The target was a DUF3232 domain-containing protein from Gemmiger, or possibly one domain of it. Its binding site was a mostly helical surface, with aromatic and aliphatic side chains lying beside charged and polar ones.

Target sequence: MTNIEKIKQLAGAVDTDLQEEVESVIINAGKYVAAVTTMECAALNLQNRKGEDYRSEVSRTDTARSRVHNAFIDSVNFANKLADSFGTEKIYTGGPERRDYGDFAFAIVKEIYDNRQ

Starting nanobody sequence: QVQLVESGGGLVQAGGSLRLSCAASESSVIILVMGWFRQAPGPEREFVATIMAFIGNTYYRNSVKGRFTISRDNAKNTVYLQMNNMKPEDTAVYYCAAMIYNFDSPSRFQEYWGQGTQVTVSS

In silico complex, binder last:
């Protein structure tokens, strides 16, 4: 069962008013990956030259990345609490570090990416 | 292993147009950013344009804004650089670049570069 299938299975098992909270994990994974991508793009744009004004963009995108990282982690942990309450499989059983959650976000996005083909 | 293949370079007169293409090979990695850099004799390789996967945001070197347009074909992992109103100072070797996410890399992020394609703008 894919990560997206696990999340959607949980969304189907919880009370209706909690479905958006569970599905927000997928949205927040996308936001985190987009924020990391934006920061990496700004860093790539800067690395080979001086005097171009992407320095403020790198700082701004790192701040935005941190906020969405926290939001993603919070949504995953809340979804796992709901899985326990509703007697379903946890959606995340990886490591406790922020990087481990980052890898989970990228795994979710890769499932979306692979399904484009 | 991502392989980037550029095409579309050549000779053009000032004021003319060229369109560059860069196709990424099939890969199990996530391509985050694709774009174009250029190198003229002497100076460092310089940023030209990038486009982000998924959300599609674009970024341009100030000197090419309004003349160059980067776009991508989501289905084919291919990016294009439409270069209009070209000037002699645009003469350079143009390199396709990609930033990818690789779960197996210690750093997770890896840069890939094409071999380059020559663009020459005659006055």
């Amino acid at each position: 069962m894919t990560n997206i299938e696990k999340i959607k299975q949980l969304a189907g098992a919880v009370d209706t008013d909690l479905q958006e909270e569970v599905e927000s994990v997928i949205i927040n994974a996308g936001k985190y990956v987009a924020a990391v991508t934006t920061m990496e793009c700004a860093a790539l744009n800067l690395q080979n030259r001086k005097g171009e004004d992407y320095r403020s963009e790198v700082s701004r995108t790192d701040t935005a990345r941190s906020r969405v990282h926290n939001a993603f982690i919070d949504s995953v942990n809340f979804a796992n609490k709901l899985a326990d309450s509703f007697g379903t499989e946890k959606i995340y059983t990886g490591g406790p570090e922020r990087r481990d959650y980052g890898d989970f976000a990228f795994a979710i996005v890769k499932e979306i990416y692979d399904n484009r083909q | 292993q991502v392989q980037l293949v550029e095409s579309g370079g050549g000779l053009v007169q000032a004021g003319g147009s060229l369109r560059l293409s860069c196709a990424a090979s099939e890969s199990s990695v996530i391509i985050l950013v694709m774009g174009w850099f250029r190198q003229a004799p002497g100076p460092e390789r310089e940023f030209v344009a990038t486009i982000m996967a998924f959300i599609g945001n674009t970024y341009y070197r100030n000197s090419v804004k309004g003349r160059f347009t980067i776009s991508r074909d989501n289905a084919k992992n291919t990016v294009y650089l439409q270069m209009n109103n070209m000037k002699p100072e645009d003469t350079a070797v143009y390199y396709c670049a990609a930033m990818i996410y690789n779960f197996d890399s210690p750093s997770r992020f890896q840069e890939y570069w094409g071999q380059g394609t020559q663009v020459t703008v005659s006055s």

Every structure and outcome here was computed, and nothing was measured in a laboratory. Each design was made from the parent sequence, meaning the best so far, and compared with it. Edits were carried forward only where stated. Edited positions always belong to the binder, and numbering is sequential along each chain.

The first design combined I to M at position 31, V to P at position 33 and S to L at position 107. Binder V33 had rested against target C41, S107 had grazed target R99, and I31 had no steady partner. It ranked far worse, and no reliable complex emerged. Proline may have distorted the backbone at the end of CDR1, though its effect was not isolated.

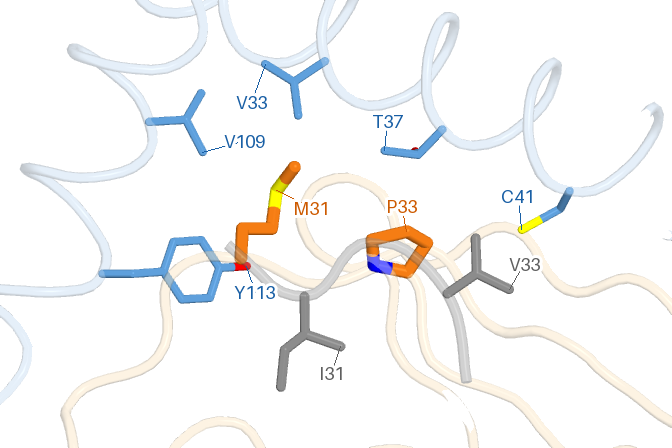
V to P at position 33 and I to M at position 31 near target T37, C41 and Y113, with old side chains gray, new ones orange and target residues blue. Only one of the repeated predictions is pictured each time, with dashes for its possible hydrogen bonds; a bond that most other predictions lack is treated as absent in the text.

M to K at position 52 replaced a CDR2 side chain lying across target T37, T38 and C41. The predicted effect was negative. Lysine made only a hydrogen bond to target T38, and binder T50 lost its bond to target N45. One polar contact probably could not repay the lost nonpolar packing.

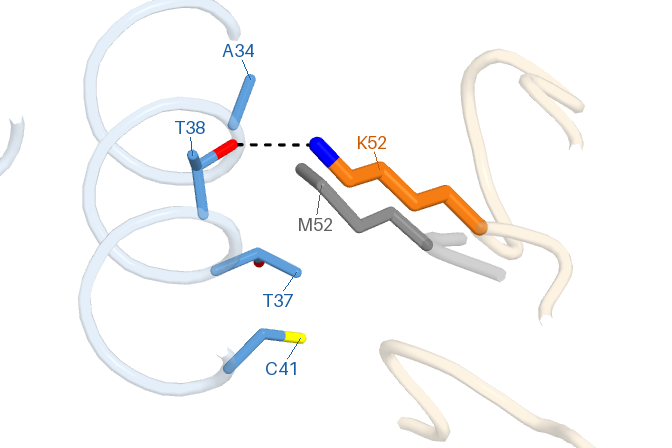
M to K at position 52, beside target T37, T38 and C41.

F to Y at position 54 added a hydroxyl to a CDR2 ring nestled among target V33, V109 and Y113. This design underperformed in silico. Tyrosine kept all three partners, so the contacts did not explain the drop, although a hydroxyl may have been costly to bury in this hydrophobic patch.

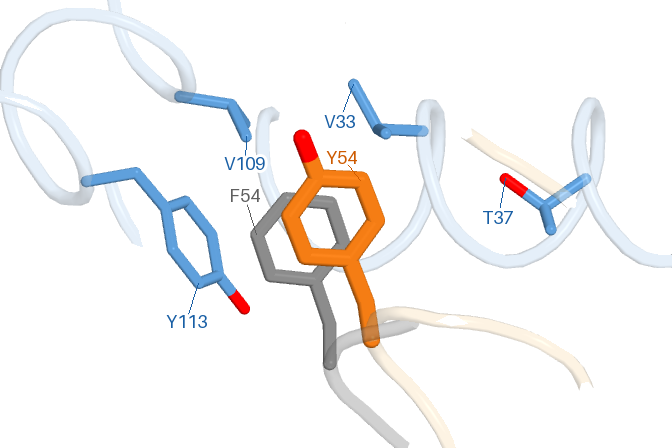
F to Y at position 54, among target V33, V109 and Y113.

M to K at position 99 put a charge where a CDR3 methionine had leaned on target E40. The design ranked better and became the parent sequence. Lysine stayed against target E40, formed a salt bridge with it and reached target L44. Its amine likely complemented the acid while its hydrocarbon stem suited the leucine.

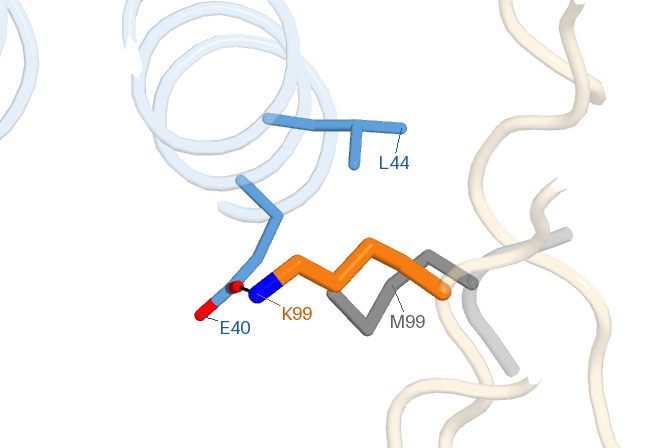
M to K at position 99, with target E40 and L44.

Next came S to H at position 27, F to Y at position 54 and R to N at position 108. S27 had skimmed target K110, F54 had occupied the hydrophobic patch, and R108 had formed a salt bridge with target D103. Together they ranked worse. H27 had no steady partner, Y54 kept only target Y113, and N108 hydrogen-bonded to target R99 instead. Either the thinner packing or the missing charge pair could have been responsible.

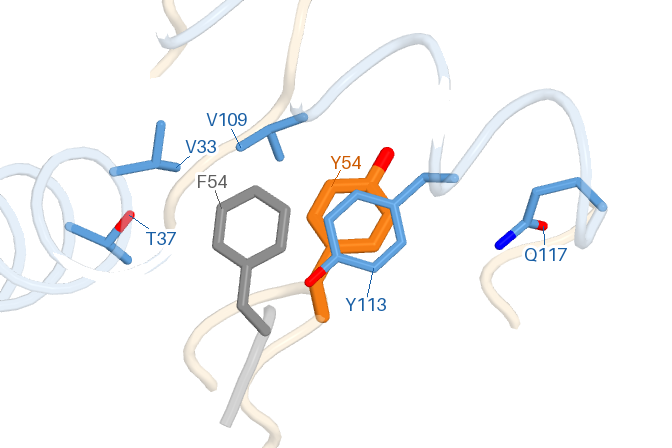
F to Y at position 54, near target V33, V109, Y113 and Q117.

Another design joined I to L at position 30, F to L at position 54 and S to D at position 107. I30 had touched target F106 and K110, F54 had its three patch partners, and S107 had no lasting contact. The ranking was essentially unchanged. L30 met target F106 and Y113, L54 retained only target Y113, and D107 stayed free. Leucine seemed tolerable at position 54, at least in this company.

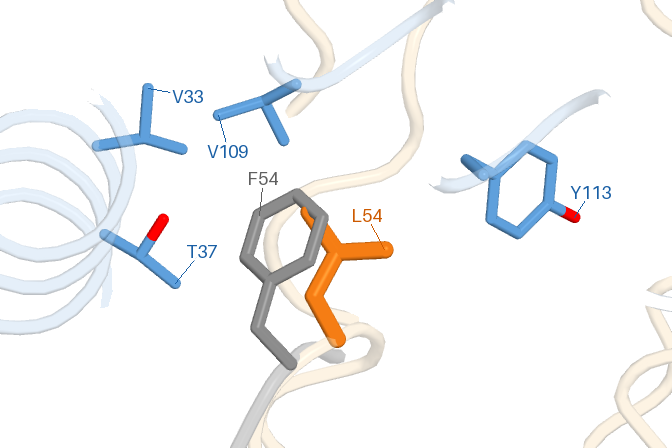
F to L at position 54, with target V33, V109 and Y113.

I to L at position 30 was then tried with M to I at position 52 and F to V at position 109. On the target, I30 had contacted F106 and K110; M52 had covered T37, T38 and C41; and F109 had met V36, E40 and F106. The predicted effect was neutral. The new residues kept, respectively, target F106, T37 with C41, and E40, suggesting that these positions had some latitude among nonpolar side chains.

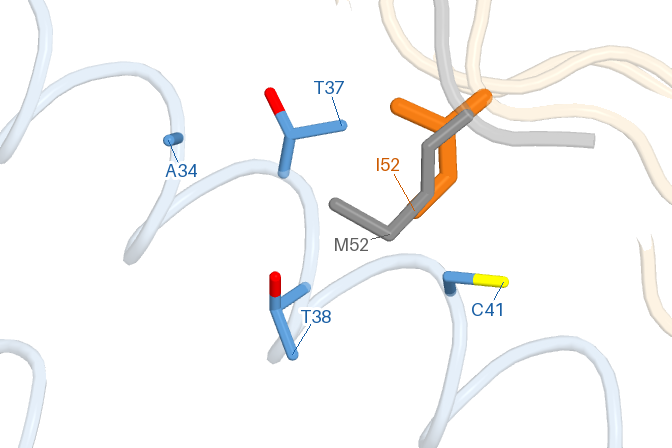
M to I at position 52, beside target T37, T38 and C41.

S to P at position 28 and E to F at position 111 accompanied F to Y at position 54. S28 had brushed target K110, E111 had brushed target L44 and Q47, and F54 had sat in the patch. The combination underperformed in silico. P28 remained peripheral and F111 settled against target L44, but Y54 held only target Y113. The tyrosine was a plausible cause, having hurt on its own.

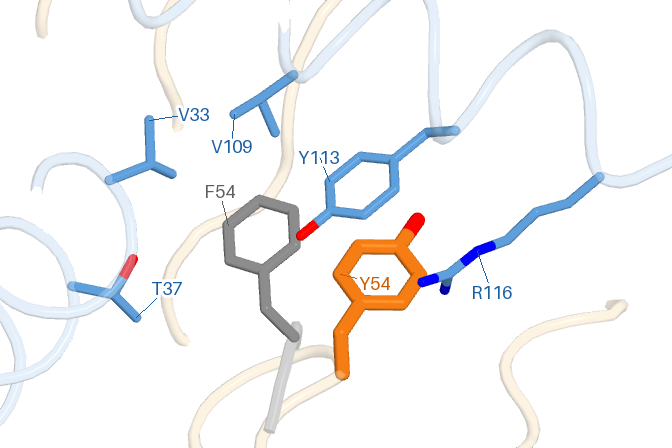
F to Y at position 54, near target V33, V109, Y113 and R116.

The next edits were V to A at position 33, Y to L at position 59 and K to R at position 99. Binder V33 and Y59 had both touched target C41, while K99 had paired with target E40. This design ranked worse. Arginine preserved the salt bridge and A33 still reached target C41, but L59 merely grazed target N45. Reduced cover around the cysteine, or arginine's bulkier tip, may have mattered.

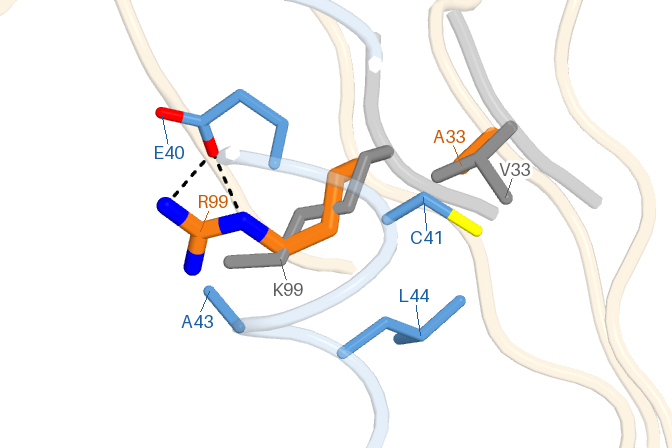
K to R at position 99 and V to A at position 33, with target E40, C41 and L44.

A to R at position 53 and A to R at position 97 came with Y to N at position 101. A53 had no steady partner, A97 had just reached target L44, and Y101 had hydrogen-bonded to target D103 while resting on target F106. The predicted effect was strongly negative, and the binder could not be placed with confidence. Crowding by the arginines and loss of the tyrosine were both possible causes.

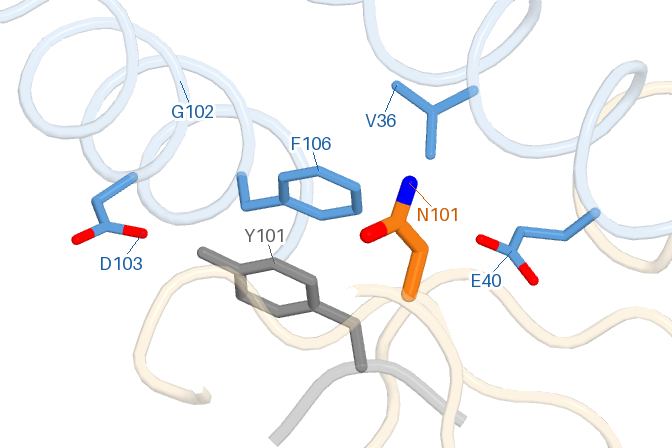
Y to N at position 101, overlaid on the parent's pose near target D103 and F106.

One design grouped L to I at position 32, Y to L at position 101 and P to Y at position 106. L32 had spanned target T37 and F106, Y101 had engaged target D103 and F106, and binder P106 had skimmed target R99. It ranked far worse. I32 exchanged target F106 for E40, L101 lost the hydrogen bond, and binder Y106 found no partner. Binder I30 also left target F106, suggesting a general loosening around that ring.

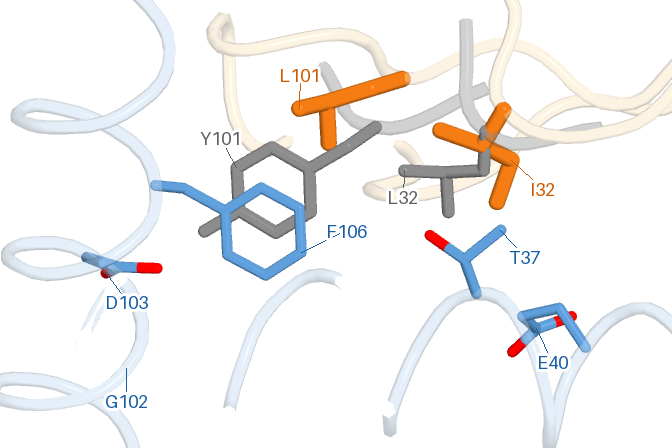
L to I at position 32 and Y to L at position 101, with target T37, E40, D103 and F106.

L to G at position 32 removed the CDR1 side chain between target T37 and F106. The design underperformed in silico. Glycine scarcely reached target T37, and binder I31 took over target F106 and K110 from I30. Leucine had probably both filled space and steadied the loop.

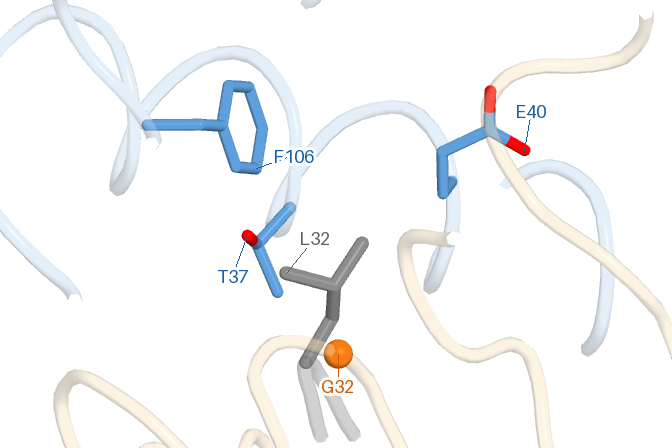
L to G at position 32, near target T37, E40 and F106.

I to L at position 30, M to K at position 52 and A to R at position 53 followed. I30 had lain against target F106 and K110, M52 against target T37, T38 and C41, and A53 had been unengaged. The ranking was far worse. L30 kept both partners, while K52 and R53 hydrogen-bonded to target T38 and Y113, respectively. K52 again lacked target C41, and placing two charges beside nonpolar surface may have outweighed the new bonds.

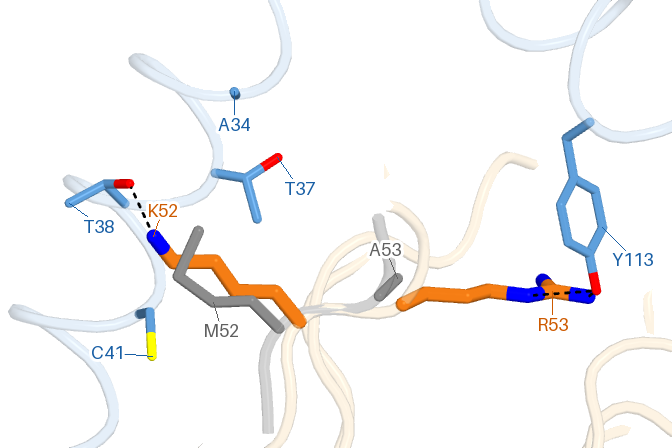
M to K at position 52 and A to R at position 53, with target T38, C41 and Y113.

I to L at position 30 was also combined with Y to M at position 101 and R to H at position 108. I30 had touched target F106 and K110, and both Y101 and R108 had bonded to target D103. This design underperformed badly in silico. L30 and M101 touched only target F106, and H108 had no steady contact. Leaving target D103 without either partner was the likeliest explanation.

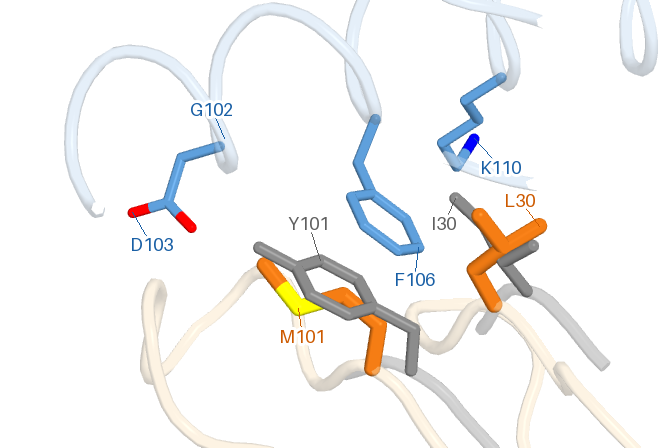
Y to M at position 101 and I to L at position 30, near target D103, F106 and K110.

Y to W at position 101, made alone, enlarged the ring that had bonded to target D103 and leaned on target F106. Its predicted effect was negative. Tryptophan touched both residues but made no hydrogen bond, suggesting that aromatic bulk could not replace a well-placed hydroxyl.

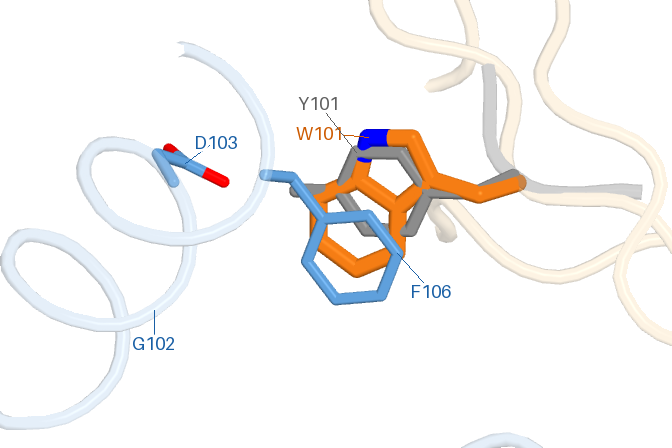
Y to W at position 101, beside target G102, D103 and F106.

N to D at position 102 charged a CDR3 residue with no lasting target contact. The design ranked about the same. Aspartate was equally unengaged, which probably explained the indifference.

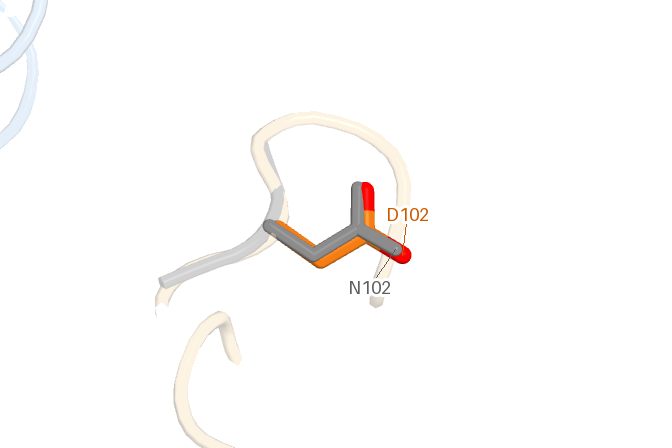
N to D at position 102, with no target residue near enough to draw.

S to E at position 28, T to S at position 50 and Y to K at position 59 came together. S28 had grazed target K110, T50 had pressed against and hydrogen-bonded to target N45, and Y59 had touched target C41. The result ranked worse. E28 stayed marginal, S50 kept only the bond, and K59 left target C41 to brush N45. As with leucine at position 59, losing the ring may have contributed.

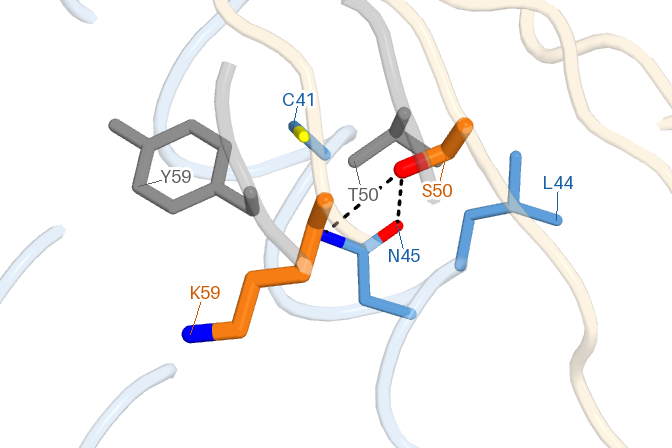
T to S at position 50 and Y to K at position 59, with target C41, L44 and N45.

I to L at position 30 returned with F to L at position 109 and E to T at position 111. I30 had met target F106 and K110, F109 had met target V36, E40 and F106, and E111 had skimmed target L44 and Q47. The design outperformed the parent sequence in silico and replaced it. L30 now reached target F106, V109, K110 and Y113, L109 kept target E40, and T111 grazed target L44. Broader packing by L30 may have helped, but that edit had also appeared in neutral and poorer designs, so the gain belonged to the combination.

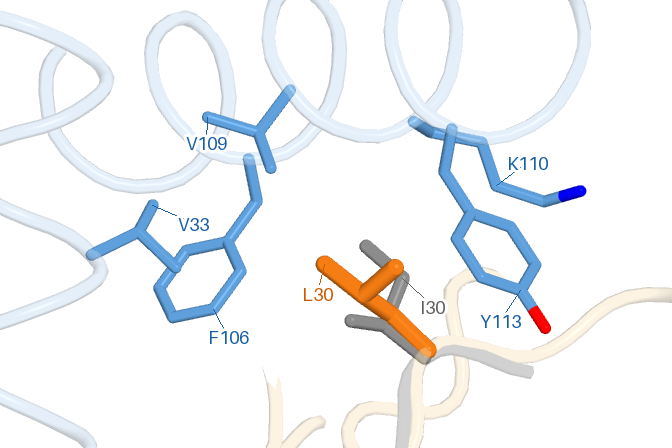
I to L at position 30, among target F106, V109, K110 and Y113.

V to A at position 33, I to V at position 55 and Y to A at position 101 shortened three side chains. Binder V33 had touched target C41 and L44, I55 had touched target A34, and Y101 had held target D103 and F106. The predicted effect was strongly negative. A33 made only glancing contacts, V55 and A101 had no steady ones, and the binder shifted, with L30 and L32 leaving target F106. Too much support had probably been removed at once.

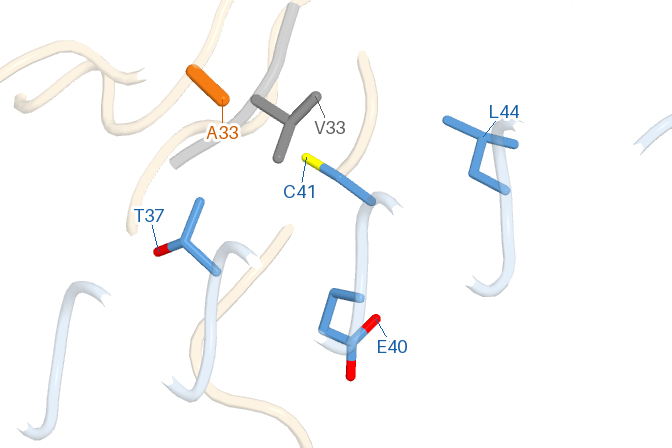
V to A at position 33, near target T37, C41 and L44.

The best design overall carried M to K at position 99, I to L at position 30, F to L at position 109 and E to T at position 111. It ranked far better than the start, with a confidently predicted interface.

Final sequence: QVQLVESGGGLVQAGGSLRLSCAASESSVLILVMGWFRQAPGPEREFVATIMAFIGNTYYRNSVKGRFTISRDNAKNTVYLQMNNMKPEDTAVYYCAAKIYNFDSPSRLQTYWGQGTQVTVSS

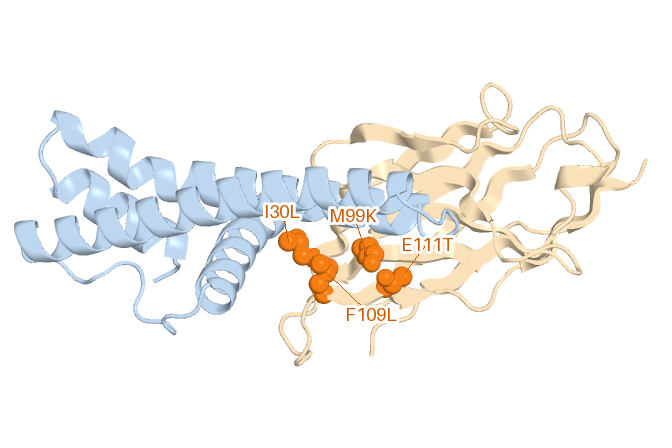
The whole final complex, with the target pale blue, the binder pale orange and side chains differing from the start as orange spheres.

The predictions favored a binder that gave partners to two target acids: lysine at position 99 for E40, and tyrosine at position 101, probably aided by arginine at position 108, for D103. Around these they favored nonpolar side chains, with leucines at positions 30 and 32 over target F106, phenylalanine at position 54 in the hydrophobic patch, and binder V33, M52 and the Y59 ring around target C41. Position 109 accepted smaller hydrophobic residues in combination with other edits. The things to avoid were replacing binder Y101, putting lysine at position 52 or tyrosine at position 54, and stripping position 32 to glycine. Less certainly, because these edits never came alone, the predictions also disfavored arginine at position 53 and proline or alanine at position 33.